# Shaping an antibody against emfourin

The target is emfourin, a protealysin inhibitor from an unclassified Frankia; the sequence here may be a single domain. The site combines loops with neighbouring strand and helix surfaces.

Target: MRVELERSGGFAGLTLRAVLDTDQLPPDQARKTEAALNTIRWDDQPPSPKGADYYQYQLTVTDPTGRQRSTTLYEPQIPTTLRPLLHQLVARGQLSS

Starting antibody Fv: VH: DVQLQESGPGLVKPSQSLSLTCSVTGYSISIGYLENWIRQFPGNKLEWMGYILNERIIKYNPSLKNRVSITRDTSKNQFFLKLNSVTAEDTARYYCTRYEGYLVYWGQGTLVTVSA VL: DIVMTQSQKFMSTSVGDRVSITCKASQNVGNRLAWYQQKPGQSPKLLIYSASSRATGVPDRFTGSGSGTDFTLTINNMKSEDLADYFCQQLYSLPETFGAGTKLELK

In silico complex, binder last:
């Protein structure tokens, strides 16, 4: 499956984009990534936190059939189990604006 | 409870290199926020020197040309400034800063004097 | 580079006054403008981001206004602890650049 991140907002106004294909990961890493993605409520967007003083993380997953699911999380809404994946994605990221 | 602290030599001779360390507590720099160096000259003028987000995304002020490098060591939770070929015009108070979304953190600053 | 101009280097003021500090950008920076307060021996403190948003913990007597090229920081009901240097910063394009500062002094 293909995982895409867009991190936007913030003081410097930068957009960071990253892509990870789980088919290219070692099997144990692919399983951990899949487990973390299963903690997301893909169709139930949480309300924005008050103040909007946080980075916005938009996560999009494309399965092998081409179906897409996406969600938007702000920094305080990120589940602990998802944080390692987001840090890995940010480490791969490139600026796009 | 985020804290940044600059450290390094306060006196550097002309033509040598200036090296500073920013030690960070209260967060991990591997998260990929913007870690900056900003200096303040005598007379209070502020100059952005550059930032590092990660090893692939580093930006420098063109006014510093090829003299500046910013690196990090995530295992020590530190990031670094190196400024080569210094002159008296590089005498300033050097700050490390962090942009965390819209939150902005500054270290206390460290005075670096370039003098024979 | 975008040049940020604070045309007044010094301003004399009194406790209780309304004070306006201006900053002009050499080109349109949208709302990507911040204001800082700096007291002697201290690092800069963020007051305003995005031209008009107050940073956490900043009193509501500080207001930012403007967009594009002309920006103003206003201090209503000036207090003695507000005597400081004030700097604007643009974050529209690299390199980020600062105004030269405006020093508030007591009459």
């Amino acid at each position: 499956m293909r995982v895409e991140l867009e991190r936007s907002g913030g003081f410097a106004g930068l957009t960071l984009r990253a892509v990870l294909d789980t088919d290219q990961l070692p099997p144990d890493q692919a399983r951990k990534t899949e487990a973390a993605l299963n903690t997301i409520r893909w169709d139930d967007q949480p309300p924005s936190p008050k103040g909007a003083d946080y980075y916005q993380y938009q996560l999009t997953v494309t399965d092998p059939t081409g179906r897409q699911r996406s969600t938007t999380l702000y920094e305080p809404q990120i589940p602990t189990t998802l944080r390692p994946l987001l840090h890995q994605l940010v480490a791969r990221g490139q600026l796009s604006s | 409870d985020v804290q940044l602290q600059e450290s390094g030599p306060g006196l550097v001779k002309p033509s040598q290199s200036l090296s500073l360390t920013c030690s960070v507590t209260g967060y991990s720099i591997s998260i990929g926020y913007l870690e900056n160096w900003i200096r303040q000259f005598p007379g209070n003028k502020l100059e952005w020197m550059g930032y590092i987000l990660n090893e692939r995304i580093i930006k420098y002020n063109p006014s510093l040309k090829n003299r500046v490098s910013i690196t990090r060591d995530t295992s020590k939770n530190q990031f670094f400034l190196k400024l080569n070929s210094v002159t008296a015009e590089d005498t300033a108070r050097y700050y490390c800063t962090r942009y965390e979304g819209y939150l902005v953190y500054w270290g206390q600053g460290t005075l670096v004097t370039v003098s024979a | 580079d975008i040049v940020m101009t604070q045309s007044q280097k010094f301003m004399s003021t009194s406790v209780g006054d309304r004070v306006s500090i201006t900053c002009k950008a050499s080109q349109n920076v949208g709302n990507r403008l911040a204001w800082y307060q700096q007291k002697p021996g201290q690092s800069p403190k963020l007051l305003i981001y995005s031209a008009s948003s107050r940073a956490t913990g900043v009193p509501d007597r500080f207001t930012g206004s403007g967009s594009g090229t002309d920006f103003t920081l206003t201090i209503n009901n000036m207090k003695s602890e507000d005597l400081a240097d004030y700097f604007c910063q643009q974050l529209y394009s690299l390199p980020e650049t600062f105004g030269a500062g405006t020093k508030l002094e007591l009459k």

Numbering runs sequentially along each chain. Antibody residues are marked HC (heavy chain) or LC (light chain), and unmarked residues are the target's. All structures and binding effects here, however plausible, are computed rather than measured.

At the start, both chains surround Phe11, HC Tyr33 meets Tyr55 and Glu75, and CDR-H2 lies along Leu14, Leu16 and the stretch from Val90 to Leu95. Each trial alters the working design, the best so far.

## Trial 1

Variant HC Y102K is predicted to be an improved binder. In CDR-H3, tyrosine packs against Gly10, Phe11 and Asp53. Lysine trades Phe11 for Gly9 and keeps the backbone hydrogen bond to Asp53, whose negative charge may suit it. HC Arg56 also gains bonds to the Ala91 and Gly93 backbone. The swap joins the working design.

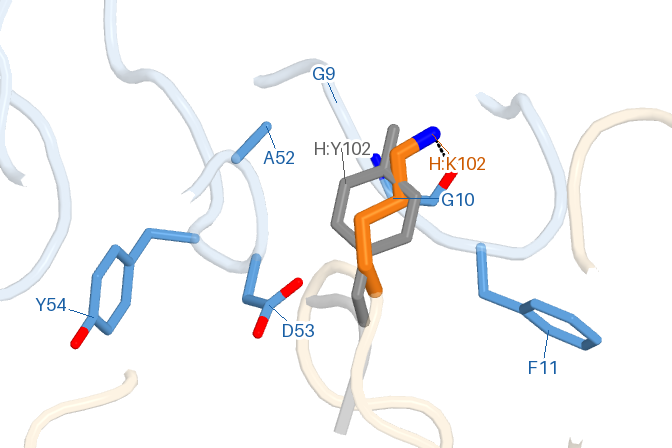
HC Y102K near Gly9, Gly10, Phe11 and Asp53, with the old side chain gray, the new one orange and target residues blue. Dashes in these pictures mark polar contacts in a single prediction; the text goes by what most predictions agree on, which may be fewer bonds.

## Trial 2

LC L91F vs. the working design: much weaker in the prediction. Both side chains touch Phe11 and Ala12 from CDR-L3, so the contacts alone do not explain the drop. A rigid ring may fit poorly in the space around Phe11.

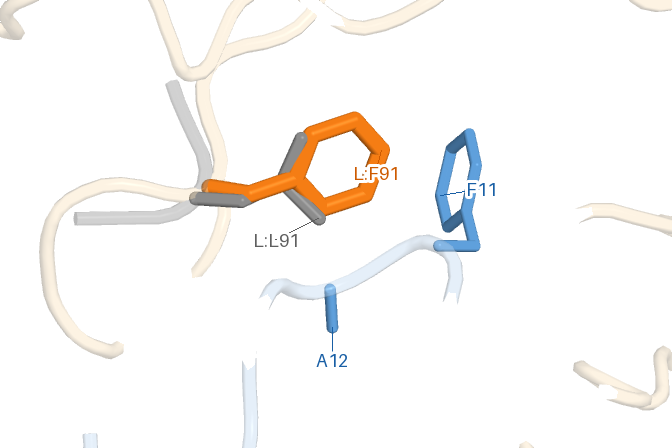
LC L91F beside Phe11 and Ala12.

## Trial 3

Under HC Y99S + HC K102F + LC A34L, predicted binding is far worse. HC Tyr99 and LC Ala34 both border Phe11, and HC Lys102 lies against Gly9, Gly10 and Asp53. The variant has no reliable modelled pose. Losing one wall around Phe11 while thickening another could be responsible, but no swap is tested alone.

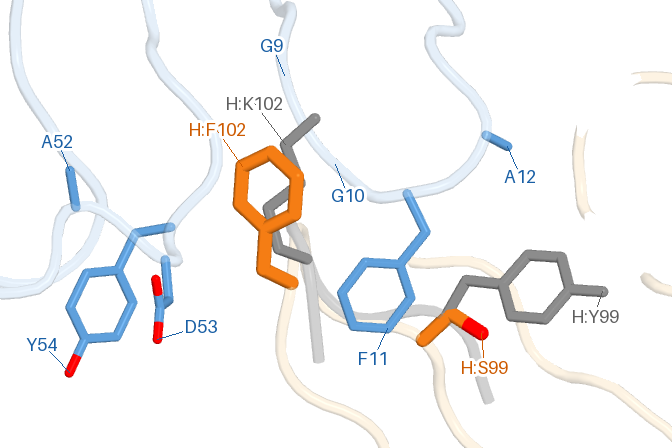
HC K102F and HC Y99S near Gly10, Phe11, Ala12 and Asp53.

## Trial 4

Variant HC Y51F + HC I57F + LC R32L behaves as a badly compromised binder in the prediction. HC Phe51 keeps Leu14 and adds Leu95, while HC Phe57 keeps Leu95 and adds Gln94. However, LC Leu32 cannot make arginine's hydrogen bond to the Gly13 backbone, and HC Arg56 loses its bond to Gly93. The extra packing may not repay those losses.

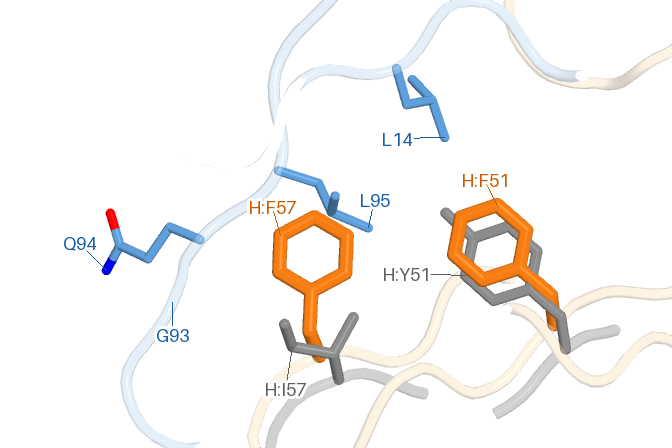
HC I57F and HC Y51F beside Leu14, Gln94 and Leu95.

## Trial 5

HC L34R vs. the working design: predicted to be far weaker. This CDR-H1 leucine only grazes Ala12, Leu14 and Leu95, yet arginine leaves the complex without a dependable pose. A long, charged side chain probably sits badly among such nonpolar neighbours.

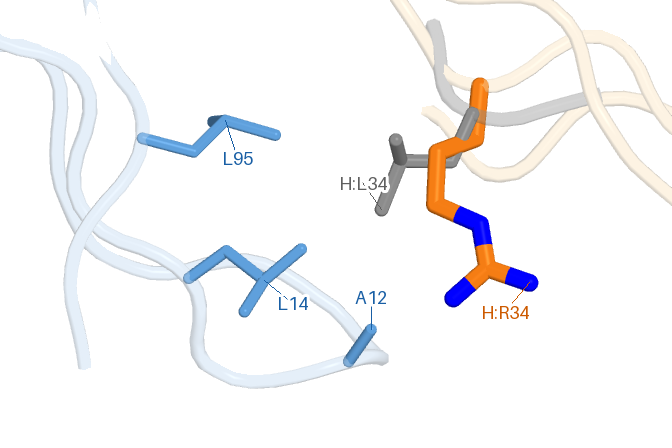
HC L34R near Ala12, Leu14 and Leu95.

## Trial 6

Under HC S30R + HC Y99K + LC T56S, modelled binding is much worse. Beforehand, HC Ser30 hydrogen-bonds to Glu75, LC Thr56 does so to Asp53, and HC Tyr99 rests against Phe11 and Ala12. No trustworthy pose emerges afterwards. A charge beside Phe11 is one suspect among the three changes.

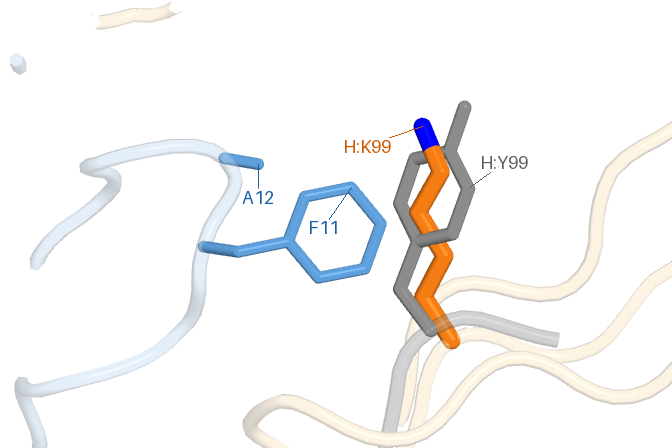
HC Y99K beside Phe11 and Ala12.

## Trial 7

Variant HC I57V is predicted to be a severely compromised binder. Valine, one carbon smaller, still touches Leu95 from CDR-H2. Nearby, HC Arg56 loses its bonds to Ala91 and Gly93, while HC Asn54 gains one to the Val90 backbone. The cost may come from this rearrangement of the loop's contacts.

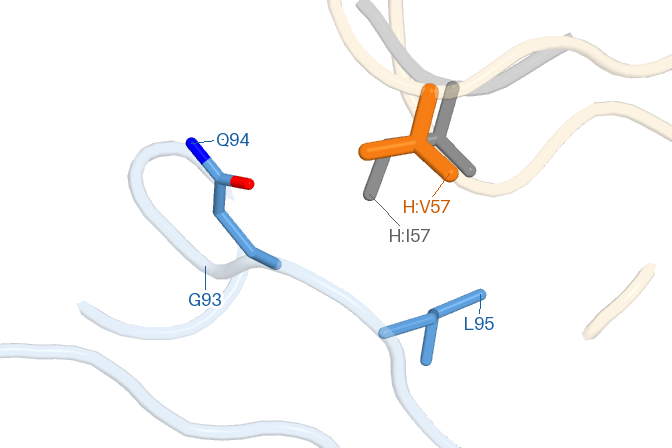
HC I57V near Gly93, Gln94 and Leu95.

## Trial 8

HC Y51L + HC V104I + LC L91I vs. the working design: much weaker, as computed. HC position 51 lets go of Leu14, HC position 104 loses steady contact with Phe11, and LC Ile91 keeps Phe11 but not Ala12. All three remain hydrophobic, which suggests that shape matters too.

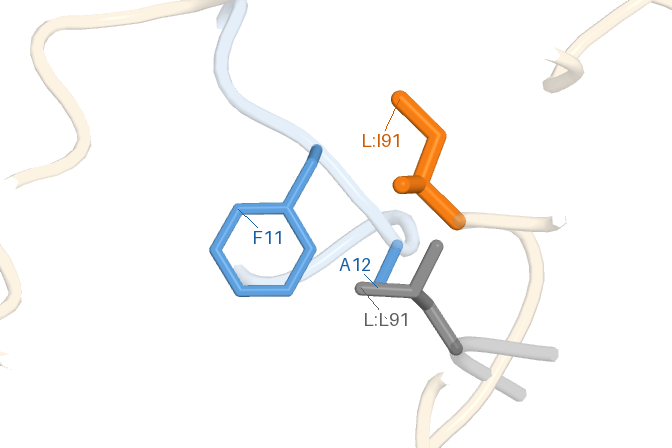
LC L91I beside Phe11 and Ala12.

## Trial 9

Under LC L91W, predicted binding is far worse. Leucine fits against Phe11 and Ala12, whereas tryptophan yields no credible pose. Together with the phenylalanine result, this suggests too little room for an aromatic ring.

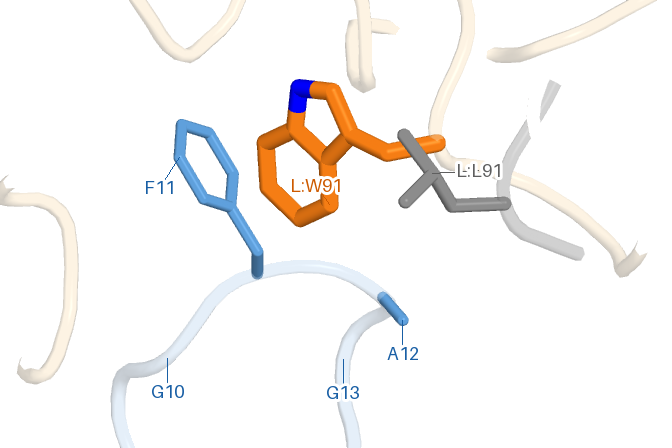
LC L91W near Gly10, Phe11, Ala12 and Gly13.

## Trial 10

Variant HC S30N + HC L53V + HC N54R is modelled as a greatly compromised binder. HC Asn30 touches Glu75 without serine's hydrogen bond, and the shorter HC Val53 nearly loses Leu95. HC Arg54 packs against Val90 and bonds to its backbone, where asparagine only brushed it, but that apparently cannot offset the losses.

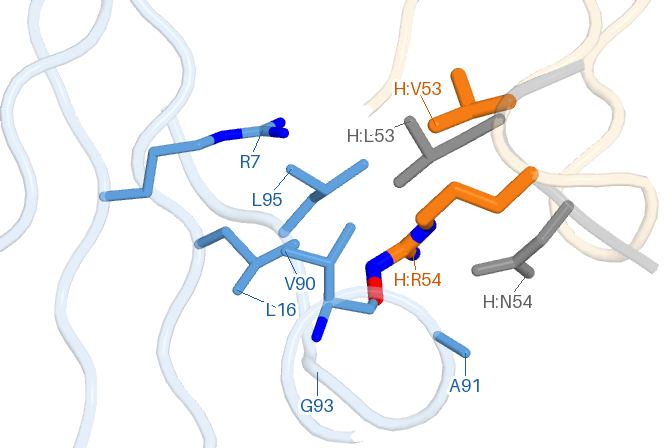
HC N54R and HC L53V near Leu16, Val90, Ala91 and Leu95.

## Trial 11

HC S30P + HC L53F + HC I57V vs. the working design: predicted to be stronger. HC Pro30 exchanges the Glu75 hydrogen bond for packing against Tyr55 and Glu75. HC Phe53 extends beyond Leu95 to Leu16 and Val90, plausibly filling a hydrophobic patch, and HC Val57 touches Gln94 as well as Leu95.

HC Asn54 now bonds to the Val90 and Gly93 backbone, and the HC Ile31 backbone to Arg7, although HC Arg56 and HC Lys102 lose bonds. All three swaps carry forward. HC I57V fared badly alone, so its effect is either outweighed or changed by its companions.

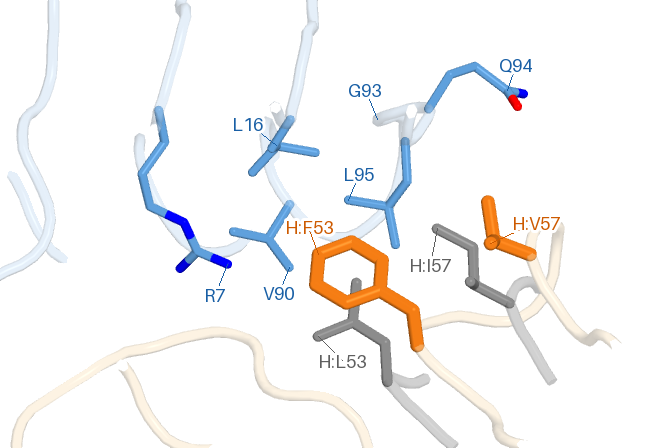
HC L53F and HC I57V near Leu16, Val90, Gln94 and Leu95.

## Trial 12

Under HC N54Q, computed binding is worse. Glutamine touches Val90 but loses both of asparagine's hydrogen bonds, probably because the extra carbon misplaces its amide. HC Arg56 takes over those partners, yet HC Val57 loses Gln94 and Leu95, and HC Ile31 loses its Arg7 bond.

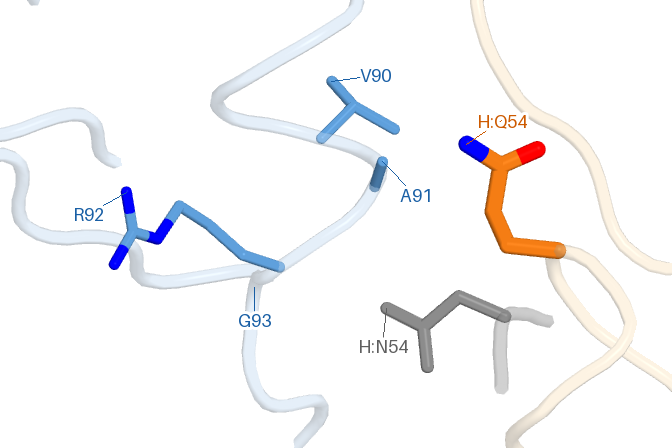
HC N54Q beside Val90, Ala91, Arg92 and Gly93.

## Trial 13

Variant HC I31Y + HC F53L + HC K102D is predicted to be a heavily compromised binder. HC Ile31 nestles against Arg83, Leu86, His87 and Val90 on a helix; tyrosine keeps only His87, with a new hydrogen bond, and the Arg7 bond disappears. HC Leu53 loses Val90. HC Asp102 loses both glycines and puts a negative charge beside Asp53. Any of these could contribute.

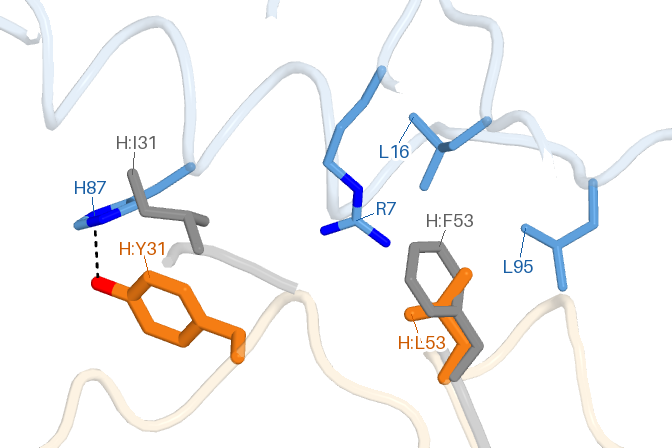
HC I31Y and HC F53L near Arg7, Leu16, His87 and Leu95, with the old binder laid onto the new pose.

## Trial 14

HC K102Y + LC L91V + LC Y92D vs. the working design: stronger in the prediction. The restored HC Tyr102 keeps lysine's packing partners, adds Tyr54 and hydrogen-bonds to the Gly10 backbone. The smaller LC Val91 retains Phe11 and Ala12, and LC Gln89 rejoins Phe11, though LC Arg32 loses Gly13. LC position 92 only skims Ser97 either way.

All three carry forward. Lysine beat tyrosine earlier, so the changed surroundings may now suit the ring, or the light-chain swaps may supply the gain.

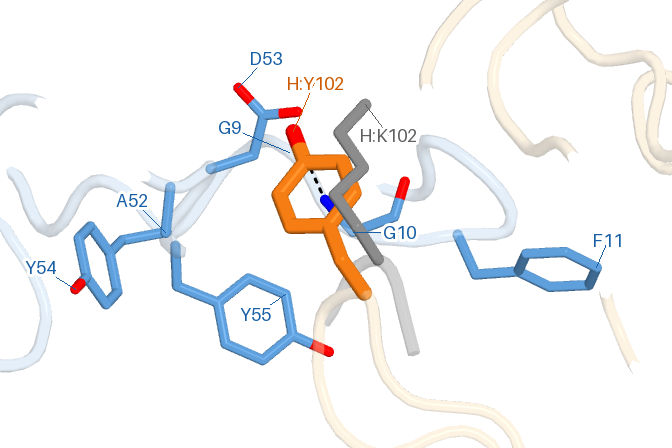
HC K102Y near Gly9, Gly10, Asp53 and Tyr54.

## Trial 15

Under HC G32S + HC N54Y + HC Y99Q, predicted binding is much worse. HC Ser32 bonds to Arg7 and Tyr57 and touches Val90, where glycine offered a backbone bond to Arg7, but HC Ile31 loses its own Arg7 bond. HC Tyr54 trades two hydrogen bonds for packing against Val90 and Ala91. HC Gln99 still meets Phe11, though without a ring. The new contacts seem poor substitutes for the old.

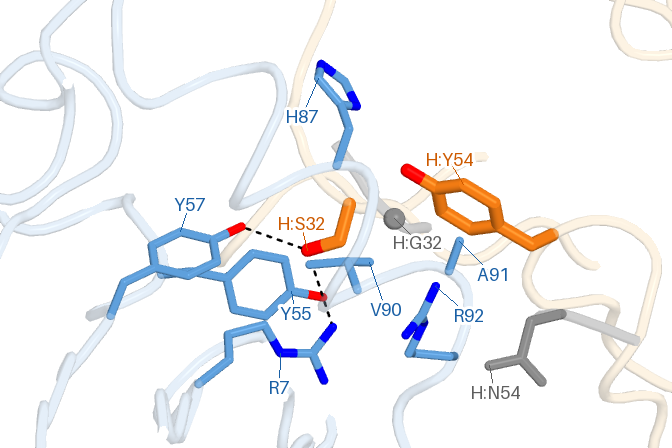
HC G32S and HC N54Y near Arg7, Tyr57, Val90 and Ala91.

## What this target wants

The best design comes from trial 14 and is predicted to bind far better than the start, with a confidently modelled interface. It carries HC S30P + HC L53F + HC I57V and LC L91V + LC Y92D.

Final design: VH: DVQLQESGPGLVKPSQSLSLTCSVTGYSIPIGYLENWIRQFPGNKLEWMGYIFNERVIKYNPSLKNRVSITRDTSKNQFFLKLNSVTAEDTARYYCTRYEGYLVYWGQGTLVTVSA VL: DIVMTQSQKFMSTSVGDRVSITCKASQNVGNRLAWYQQKPGQSPKLLIYSASSRATGVPDRFTGSGSGTDFTLTINNMKSEDLADYFCQQVDSLPETFGAGTKLELK

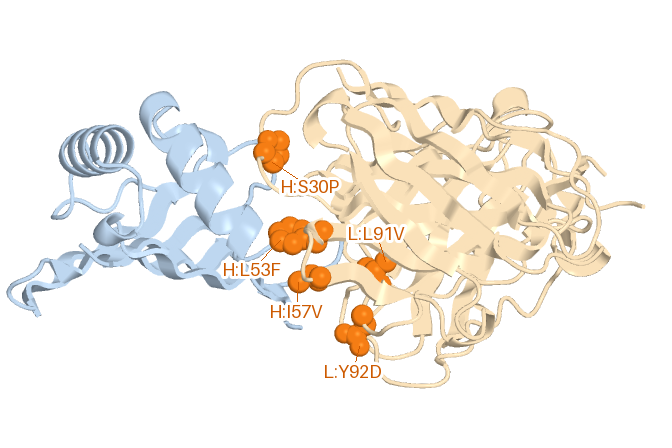
The whole final complex, with the target pale blue, the binder pale orange and side chains that differ from the start as orange spheres.

The predictions favor a snug, uncharged enclosure for Phe11, built from HC Tyr99 and Val104 with LC Ala34, Leu46, Tyr49, Gln89 and a compact leucine or valine at LC 91. Beside it, HC 102 can meet Gly9, Gly10 and Asp53 with lysine or tyrosine, depending on context.

Elsewhere, they favor HC Pro30 against Tyr55 and Glu75, branched HC Ile31 on the helix, HC Tyr51 against Leu14, and aromatic HC Phe53 across Leu16, Val90 and Leu95, though these are supported only in combination. The short amide of HC Asn54 suits the exposed backbone of Val90 and Gly93.

They disfavor aromatic rings at LC 91, arginine at HC 34, a longer side chain at HC 54, and trimming HC Ile57 on its own. Replacing HC Tyr99 also looks risky, since every combination that does so fares far worse.